Client: Which surface does this nanobody cover? The target is a DUF6985 domain-containing protein from Capsulimonas, possibly just one domain of it.

Target: MSERVIQDPVFGTIVGDDGIWEAREPVEFLGRLILLLIDADEKAGPTEHQRQRFREFLEKRDTLKPGLEAAIFQYYQDENEMYRTFLAQDEIGEYLPTLTTPEQIWDLTAPVAIHIPRQSPEDQEDMDCDLAIEWSTSWDVEHGLKTCYRNWEIVAVVMP

Starting nanobody: EVQLVESGGGLVQPGGSLRLSCAASGRTSGISAMGWFRQAPGQEREFVALIIWFLGITDYSDSAKGRFTISRDNAKNTVYLQMNSLKPEDTGVYFCAAYRYGLGALDYWGQGTQVTVSS

Here is the predicted structure of the unmutated complex.
Amino acid sequence: MSERVIQDPVFGTIVGDDGIWEAREPVEFLGRLILLLIDADEKAGPTEHQRQRFREFLEKRDTLKPGLEAAIFQYYQDENEMYRTFLAQDEIGEYLPTLTTPEQIWDLTAPVAIHIPRQSPEDQEDMDCDLAIEWSTSWDVEHGLKTCYRNWEIVAVVMP
Amino acid sequence: EVQLVESGGGLVQPGGSLRLSCAASGRTSGISAMGWFRQAPGQEREFVALIIWFLGITDYSDSAKGRFTISRDNAKNTVYLQMNSLKPEDTGVYFCAAYRYGLGALDYWGQGTQVTVSS
Repeated sequence: MSERVIQDPVFGTIVGDDGIWEAREPVEFLGRLILLLIDADEKAGPTEHQRQRFREFLEKRDTLKPGLEAAIFQYYQDENEMYRTFLAQDEIGEYLPTLTTPEQIWDLTAPVAIHIPRQSPEDQEDMDCDLAIEWSTSWDVEHGLKTCYRNWEIVAVVMP
Repeated sequence: EVQLVESGGGLVQPGGSLRLSCAASGRTSGISAMGWFRQAPGQEREFVALIIWFLGITDYSDSAKGRFTISRDNAKNTVYLQMNSLKPEDTGVYFCAAYRYGLGALDYWGQGTQVTVSS
């Protein structure tokens, strides 16, 4: 294993292995301290575009909750039938309860990481995502959920 | 790296109780779940209990339901397993496990603590 440690002017101390960089200092979001992950060149590290995206996150983070609430709630309602096929009958009421208001989604989800994807033309699997938030969920402990932004619009909510 | 250190194992008579502790240290900010597994000699590790760290949601094996309770102390990065009504079949090495996002392995394991239930 070959870890590299650098001091980034925006991300602070980051530790890299195989093009995945993790910040040593956690990031505050929605009242929690969460991970910051950056996919970047394994030698050069993050790009200025990635730094700018994170600066914007820091400026906007206190405004993002209503949009995320609506998007995750809509996903929950749309994908309910799929998740019912993965749960035992006695688990559905506990882990996949019926929700009637969007704010109830926060009883079932919590943020775990900010992920800034690689800015390579060859890495198009993330749907032109330039910043993502990863979530822990009650209904899918193994996979969680990922919300993807492009220019601060939510373009995807997916099981990662 | 994340290091997990278990404590609280021991010898107890059937029907007795033990409380296991597992303290996490190192790069703990990425831990999303912690839990307990156990292994009797000559057998595979089996799931006992799990807690989703930020949500506090718990899950138990069938053999643990009603007798064991998993809980956490966020300030100490510590998870507990309260084991009541212990039976000889609960004997084994109890391993703490953590699931972590980020660099390194997806899951981390402690060295284990021995629990022996015998008359």

Consultant: It covers a patch of strands mixing hydrophobic and charged side chains, bordered by loops and helices. Binder CDR2 lies against target Arg32, Tyr95 and Val141, among others, while CDR3 lies over Val15, Glu22 and Leu35. Numbering is sequential along each chain, with no antibody scheme. Every structure and binding outcome here is predicted rather than measured.

Client: What does L55F do in CDR2?

Consultant: It is expected to be a weaker binder than the starting baseline. Binder Leu55 nestles against target Leu108, Thr109, Ala110 and Thr137. Phenylalanine keeps those neighbors and adds Asp107, Ser136 and Ser138, but touching more need not mean fitting better. The site probably suits a compact, branched side chain more than a flat ring.

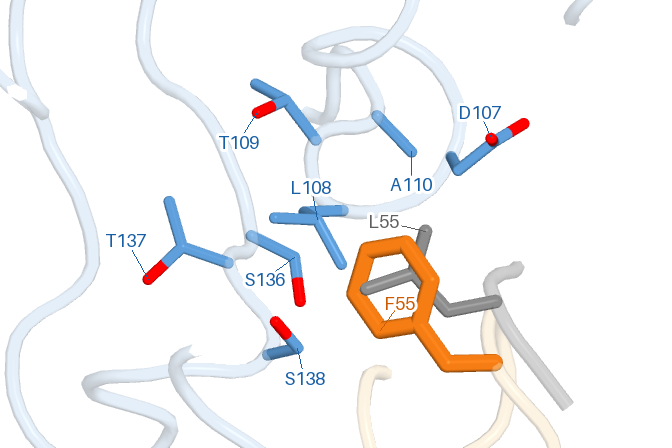
L55F beside target Leu108, Thr109, Ala110 and Thr137, with the old side chain gray, the new one orange and target residues blue. These views use one predicted model apiece and draw its polar contacts as dashes; a bond that most other predictions lack is treated as absent in the text.

Client: And R100K, in CDR3?

Consultant: That is a large predicted loss. Binder Arg100 forms a salt bridge with target Glu22, and with lysine the model cannot place the nanobody reliably. The charge is unchanged, so arginine's reach and broad hydrogen-bonding head are probably what matter.

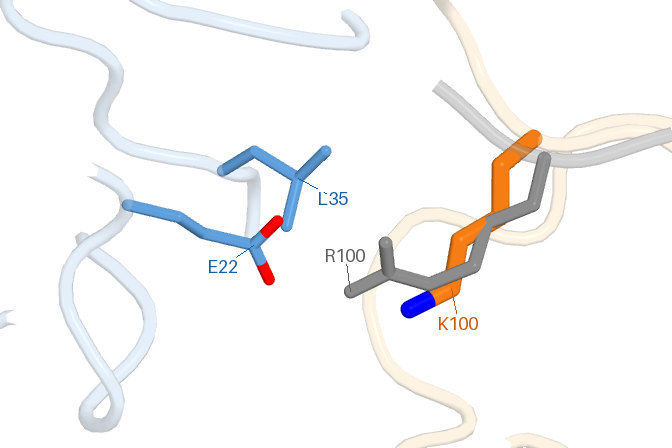
R100K laid onto the earlier pose, near target Glu22 and Leu35.

Client: How about R27Q, in CDR1?

Consultant: This design is less likely to bind, by the model. Binder Arg27 sits near target Arg24, so removing its charge might seem to relieve repulsion, yet glutamine leaves the binding position uncertain. That contact doesn't explain the result.

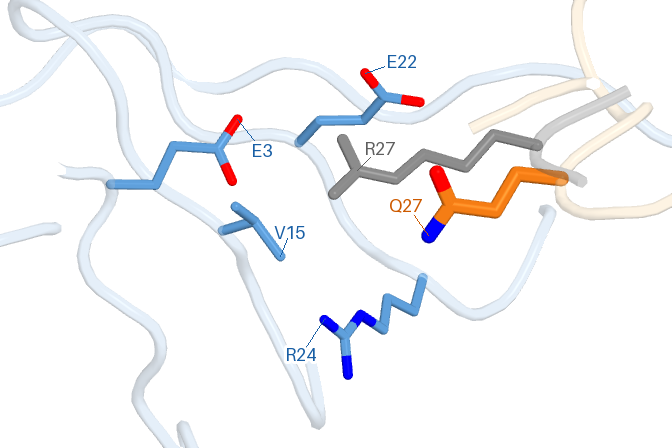
R27Q with target Glu3, Val15, Glu22 and Arg24.

Client: What happens with S29L, in the same loop?

Consultant: It is predicted to stabilize the complex and becomes the baseline. Binder Ser29 only grazes target Pro26, Leu33 and Leu35, whereas leucine rests against Pro26, Ile34 and Leu35. It plausibly covers hydrophobic surface that the small, polar serine leaves exposed.

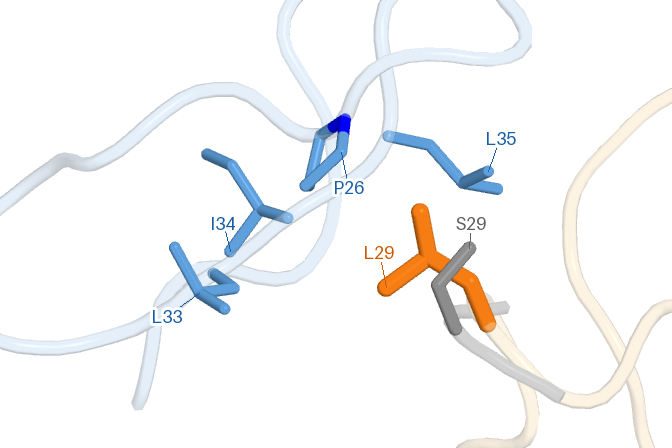
S29L with target Pro26, Leu33, Ile34 and Leu35.

Client: With Leu29 in place, what about G102F in CDR3?

Consultant: The mutation is computed to be unfavorable. Binder Gly102 lightly brushes target Glu22, Leu35 and Leu37. Phenylalanine reaches Val112 and Glu134, but its neighbors pay: binder Tyr101 leaves Val112, and binder Leu103 loses both Val15 and its backbone hydrogen bond to Glu22.

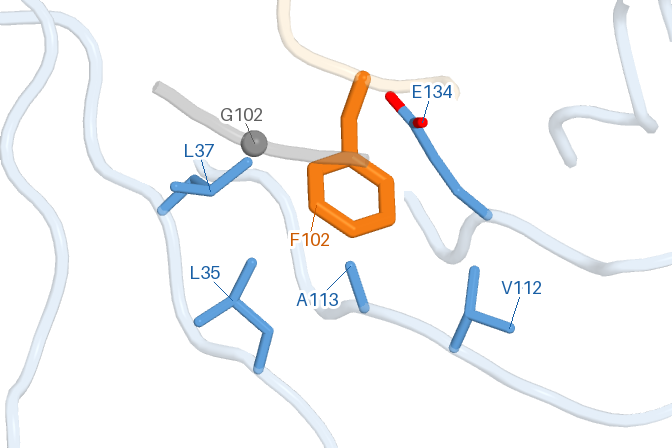
G102F near target Leu35, Leu37, Val112 and Glu134, with the old binder laid onto the new pose.

Client: And G102E?

Consultant: A predicted loss against the baseline. Glutamate hardly meets target Leu37, and binder Leu103 loses the same two contacts. Binder Ile52 also replaces Ile57 against target Ser138, and binder Glu1 approaches the like-charged target Glu22. Since such different side chains both disturb Leu103, the loop probably needs glycine's small size or backbone freedom.

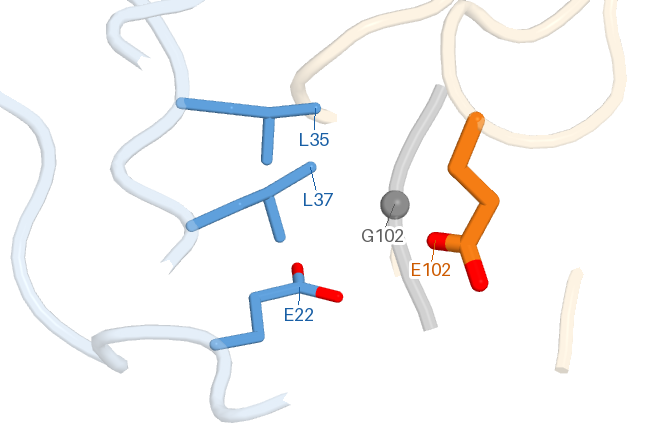
G102E with target Glu22, Leu35 and Leu37.

Client: How does D59T fare in CDR2?

Consultant: It is predicted to destabilize the complex. Binder Asp59 lies near the like-charged target Glu91, but also rests on Tyr95 and hydrogen-bonds to it. Threonine meets Gly93 instead, and binder Leu103 loses Val15, Ile20 and its bond to Glu22. The Tyr95 bond may help position the whole nanobody, outweighing any repulsion.

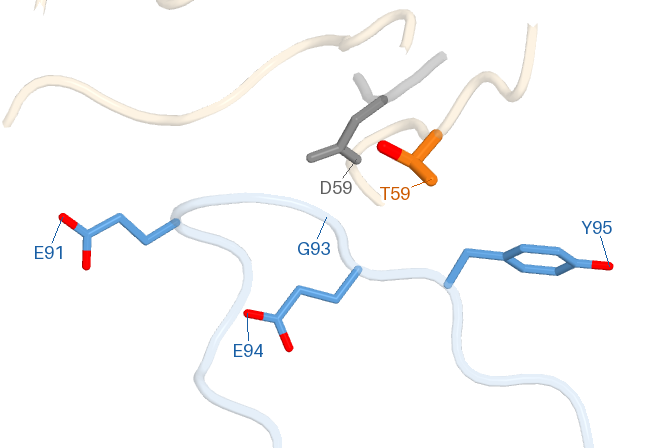
D59T with target Glu91, Gly93, Glu94 and Tyr95.

Client: What about L50W, also in CDR2?

Consultant: Predicted binding is about the same, so the baseline stands. Both leucine and tryptophan lean on target Val141, and binder Glu1 now comes near the like-charged target Glu3. The larger ring finds no new partner, which may be why it adds nothing.

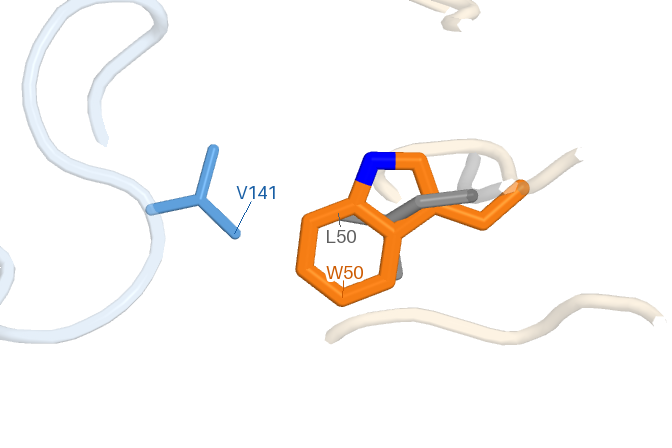
L50W beside target Val141.

Client: And Y101F, in CDR3?

Consultant: It is computed to be roughly neutral and isn't kept. Either ring contacts target Val112, so the hydroxyl seems dispensable in this baseline. Elsewhere, binder Tyr99 gains target Val141, binder Ile57 loses target Ser138, and binder Glu1 again nears target Glu3.

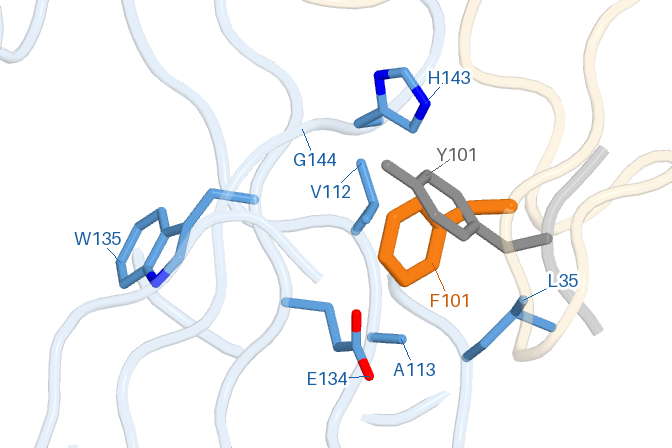
Y101F with target Leu35, Val112, Ala113 and Glu134.

Client: What does S32H do in CDR1?

Consultant: The model finds it about as likely to bind as the baseline, which stays. Binder Ser32 just skims target Ser136. Histidine skims Val112 and Val141 as well, but apparently settles against none of the three.

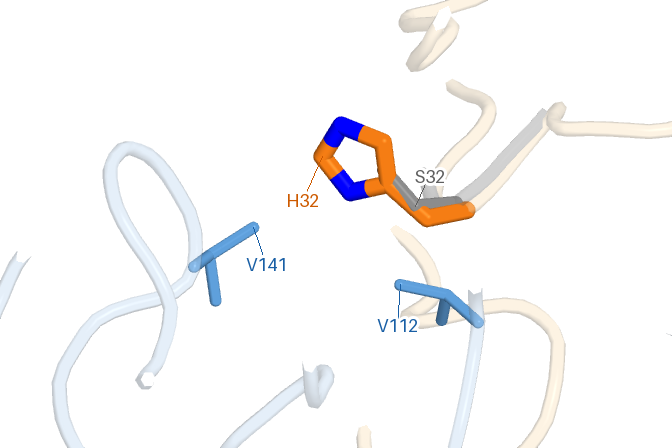
S32H with target Val112 and Val141.

Client: And S32W?

Consultant: There is no clear predicted change, so it isn't adopted. Tryptophan presses on target Ser136 and hydrogen-bonds to the Val141 backbone, while binder Tyr101 gains target Leu37, Ala113 and a hydrogen bond to Glu134. However, binder Phe54 loses target Val112 and its backbone hydrogen bond to target Arg32. The gains and losses may cancel.

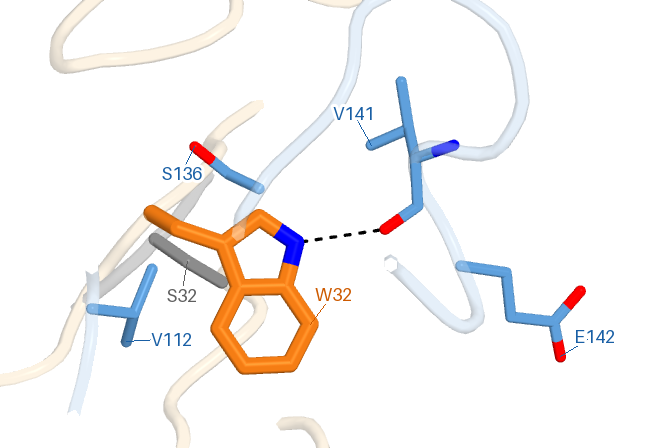
S32W with target Val112, Ser136, Val141 and Glu142.

Client: What about S32T?

Consultant: That design is expected to be a stronger binder and becomes the baseline, carrying Leu29 and Thr32. Threonine, with one more methyl group than serine, sits against target Val112. Binder Tyr101 gains the same contacts as with tryptophan, but Phe54 keeps its own. A small branched residue seems to fill the space without crowding CDR2.

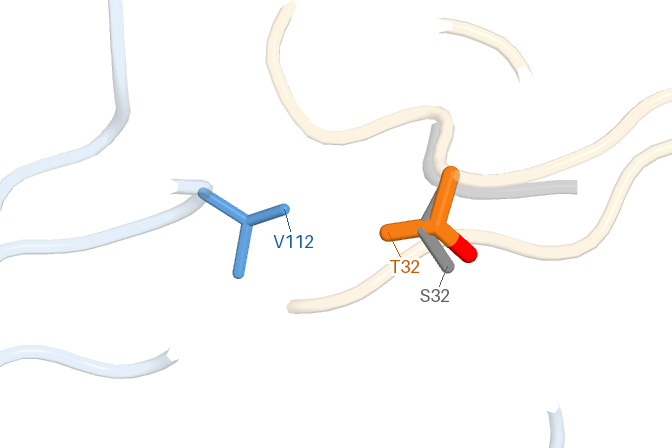
S32T beside target Val112.

Client: On that baseline, how does L55Y do?

Consultant: It is predicted to destabilize the complex severely. Tyrosine trades leucine's fit against target Leu108, Thr109, Ala110 and Thr137 for contact with Asp107 and hydrogen bonds to the Trp106 and Thr109 backbone. Binder Thr32 picks up target Ser136, but binder Phe54 loses its bond to target Arg32. As with phenylalanine, the ring probably fits poorly, and new hydrogen bonds don't compensate.

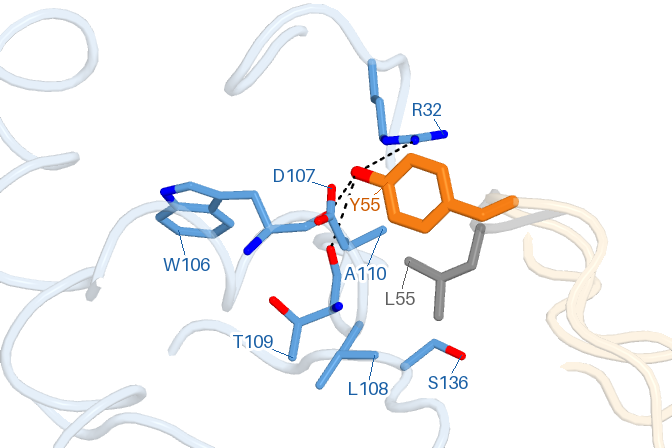
L55Y with target Trp106, Asp107, Leu108, Thr109 and Ala110.

Client: And Y101Q?

Consultant: It is far less likely to bind, by the model. Binder Tyr101 now lies against target Leu35, Leu37, Ala113 and Glu134, hydrogen-bonding to the last. With glutamine, no dependable pose emerges. Given that phenylalanine is tolerated in the earlier baseline, the ring is probably the main requirement.

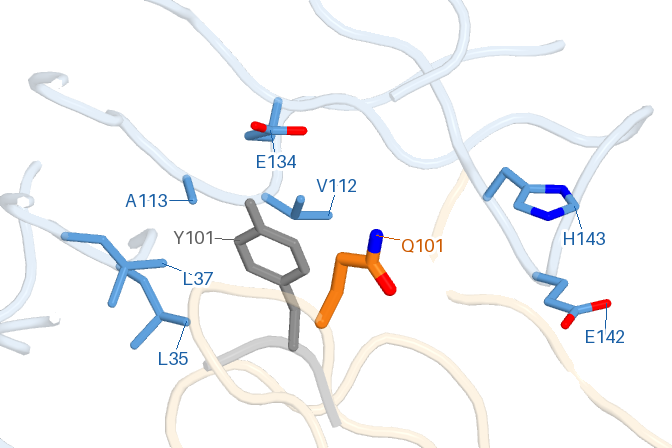
Y101Q laid onto the earlier pose, near target Leu35, Leu37, Ala113 and Glu134.

Client: What happens with L103N, in CDR3?

Consultant: It is computed to be unfavorable. Binder Leu103 covers target Val15, Asp17, Ile20 and Glu22, with a backbone hydrogen bond to Glu22. Asparagine holds no lasting contact, and binder Arg27 switches its salt bridge from target Glu3 to Glu22. Although similar in size, the polar side chain presumably cannot replace leucine against valine and isoleucine.

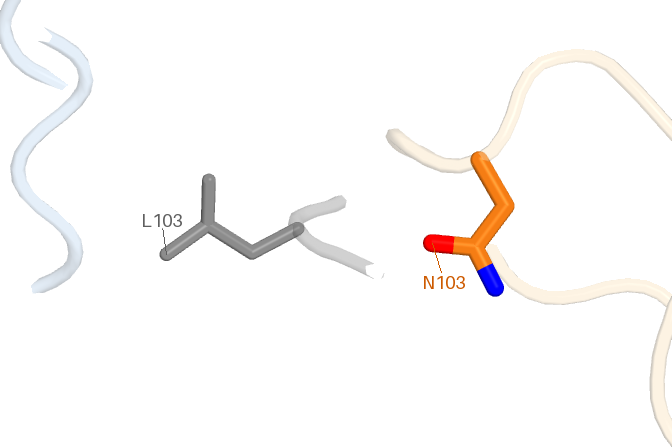
L103N with the old binder laid onto the new pose and no target residue close enough to draw.

Client: Which design comes out best overall?

Consultant: The one carrying S29L and S32T. It is a large predicted gain over the start, though confidence in its modelled interface is only moderate.

Final nanobody: EVQLVESGGGLVQPGGSLRLSCAASGRTLGITAMGWFRQAPGQEREFVALIIWFLGITDYSDSAKGRFTISRDNAKNTVYLQMNSLKPEDTGVYFCAAYRYGLGALDYWGQGTQVTVSS

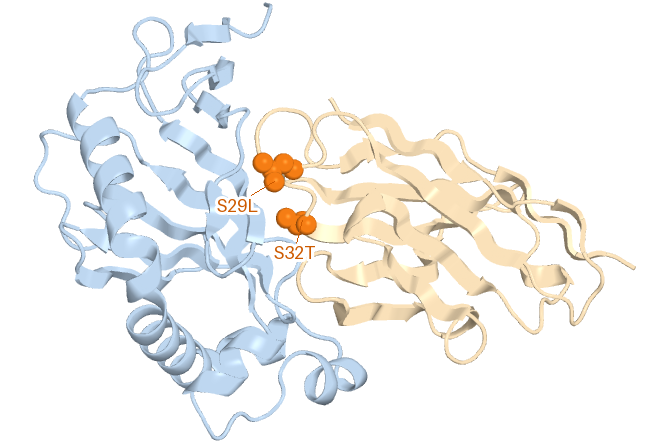
The final complex, with the target pale blue, the binder pale orange and the mutated side chains as orange spheres.

Client: So what does this target want from a binder?

Consultant: The predictions favor closely fitted hydrophobic side chains alongside a few specific polar contacts. In CDR1, they favor Leu29 against target Pro26, Ile34 and Leu35, a small Thr32 against target Val112, and keeping Arg27, which pairs with target Glu3 in the final design.

In CDR2, they favor Leu55 against target Leu108 to Ala110 and Thr137, and Asp59 bonded to target Tyr95. Binder Phe54 also appears worth leaving undisturbed against target Arg32 and Val112, though it is never mutated itself.

In CDR3, they favor Arg100 for target Glu22, an aromatic ring at 101 over target Leu35, Leu37 and Ala113, glycine at 102, and Leu103 over target Val15 and Ile20.

They argue against aromatic rings at binder position 55, lysine at 100, bulk or negative charge at 102, and polar amides at 101 or 103. Removing a charge just because a like charge is nearby, as at 27 and 59, is also a predicted loss, and extra bulk at 32 or 50 brings no computed benefit.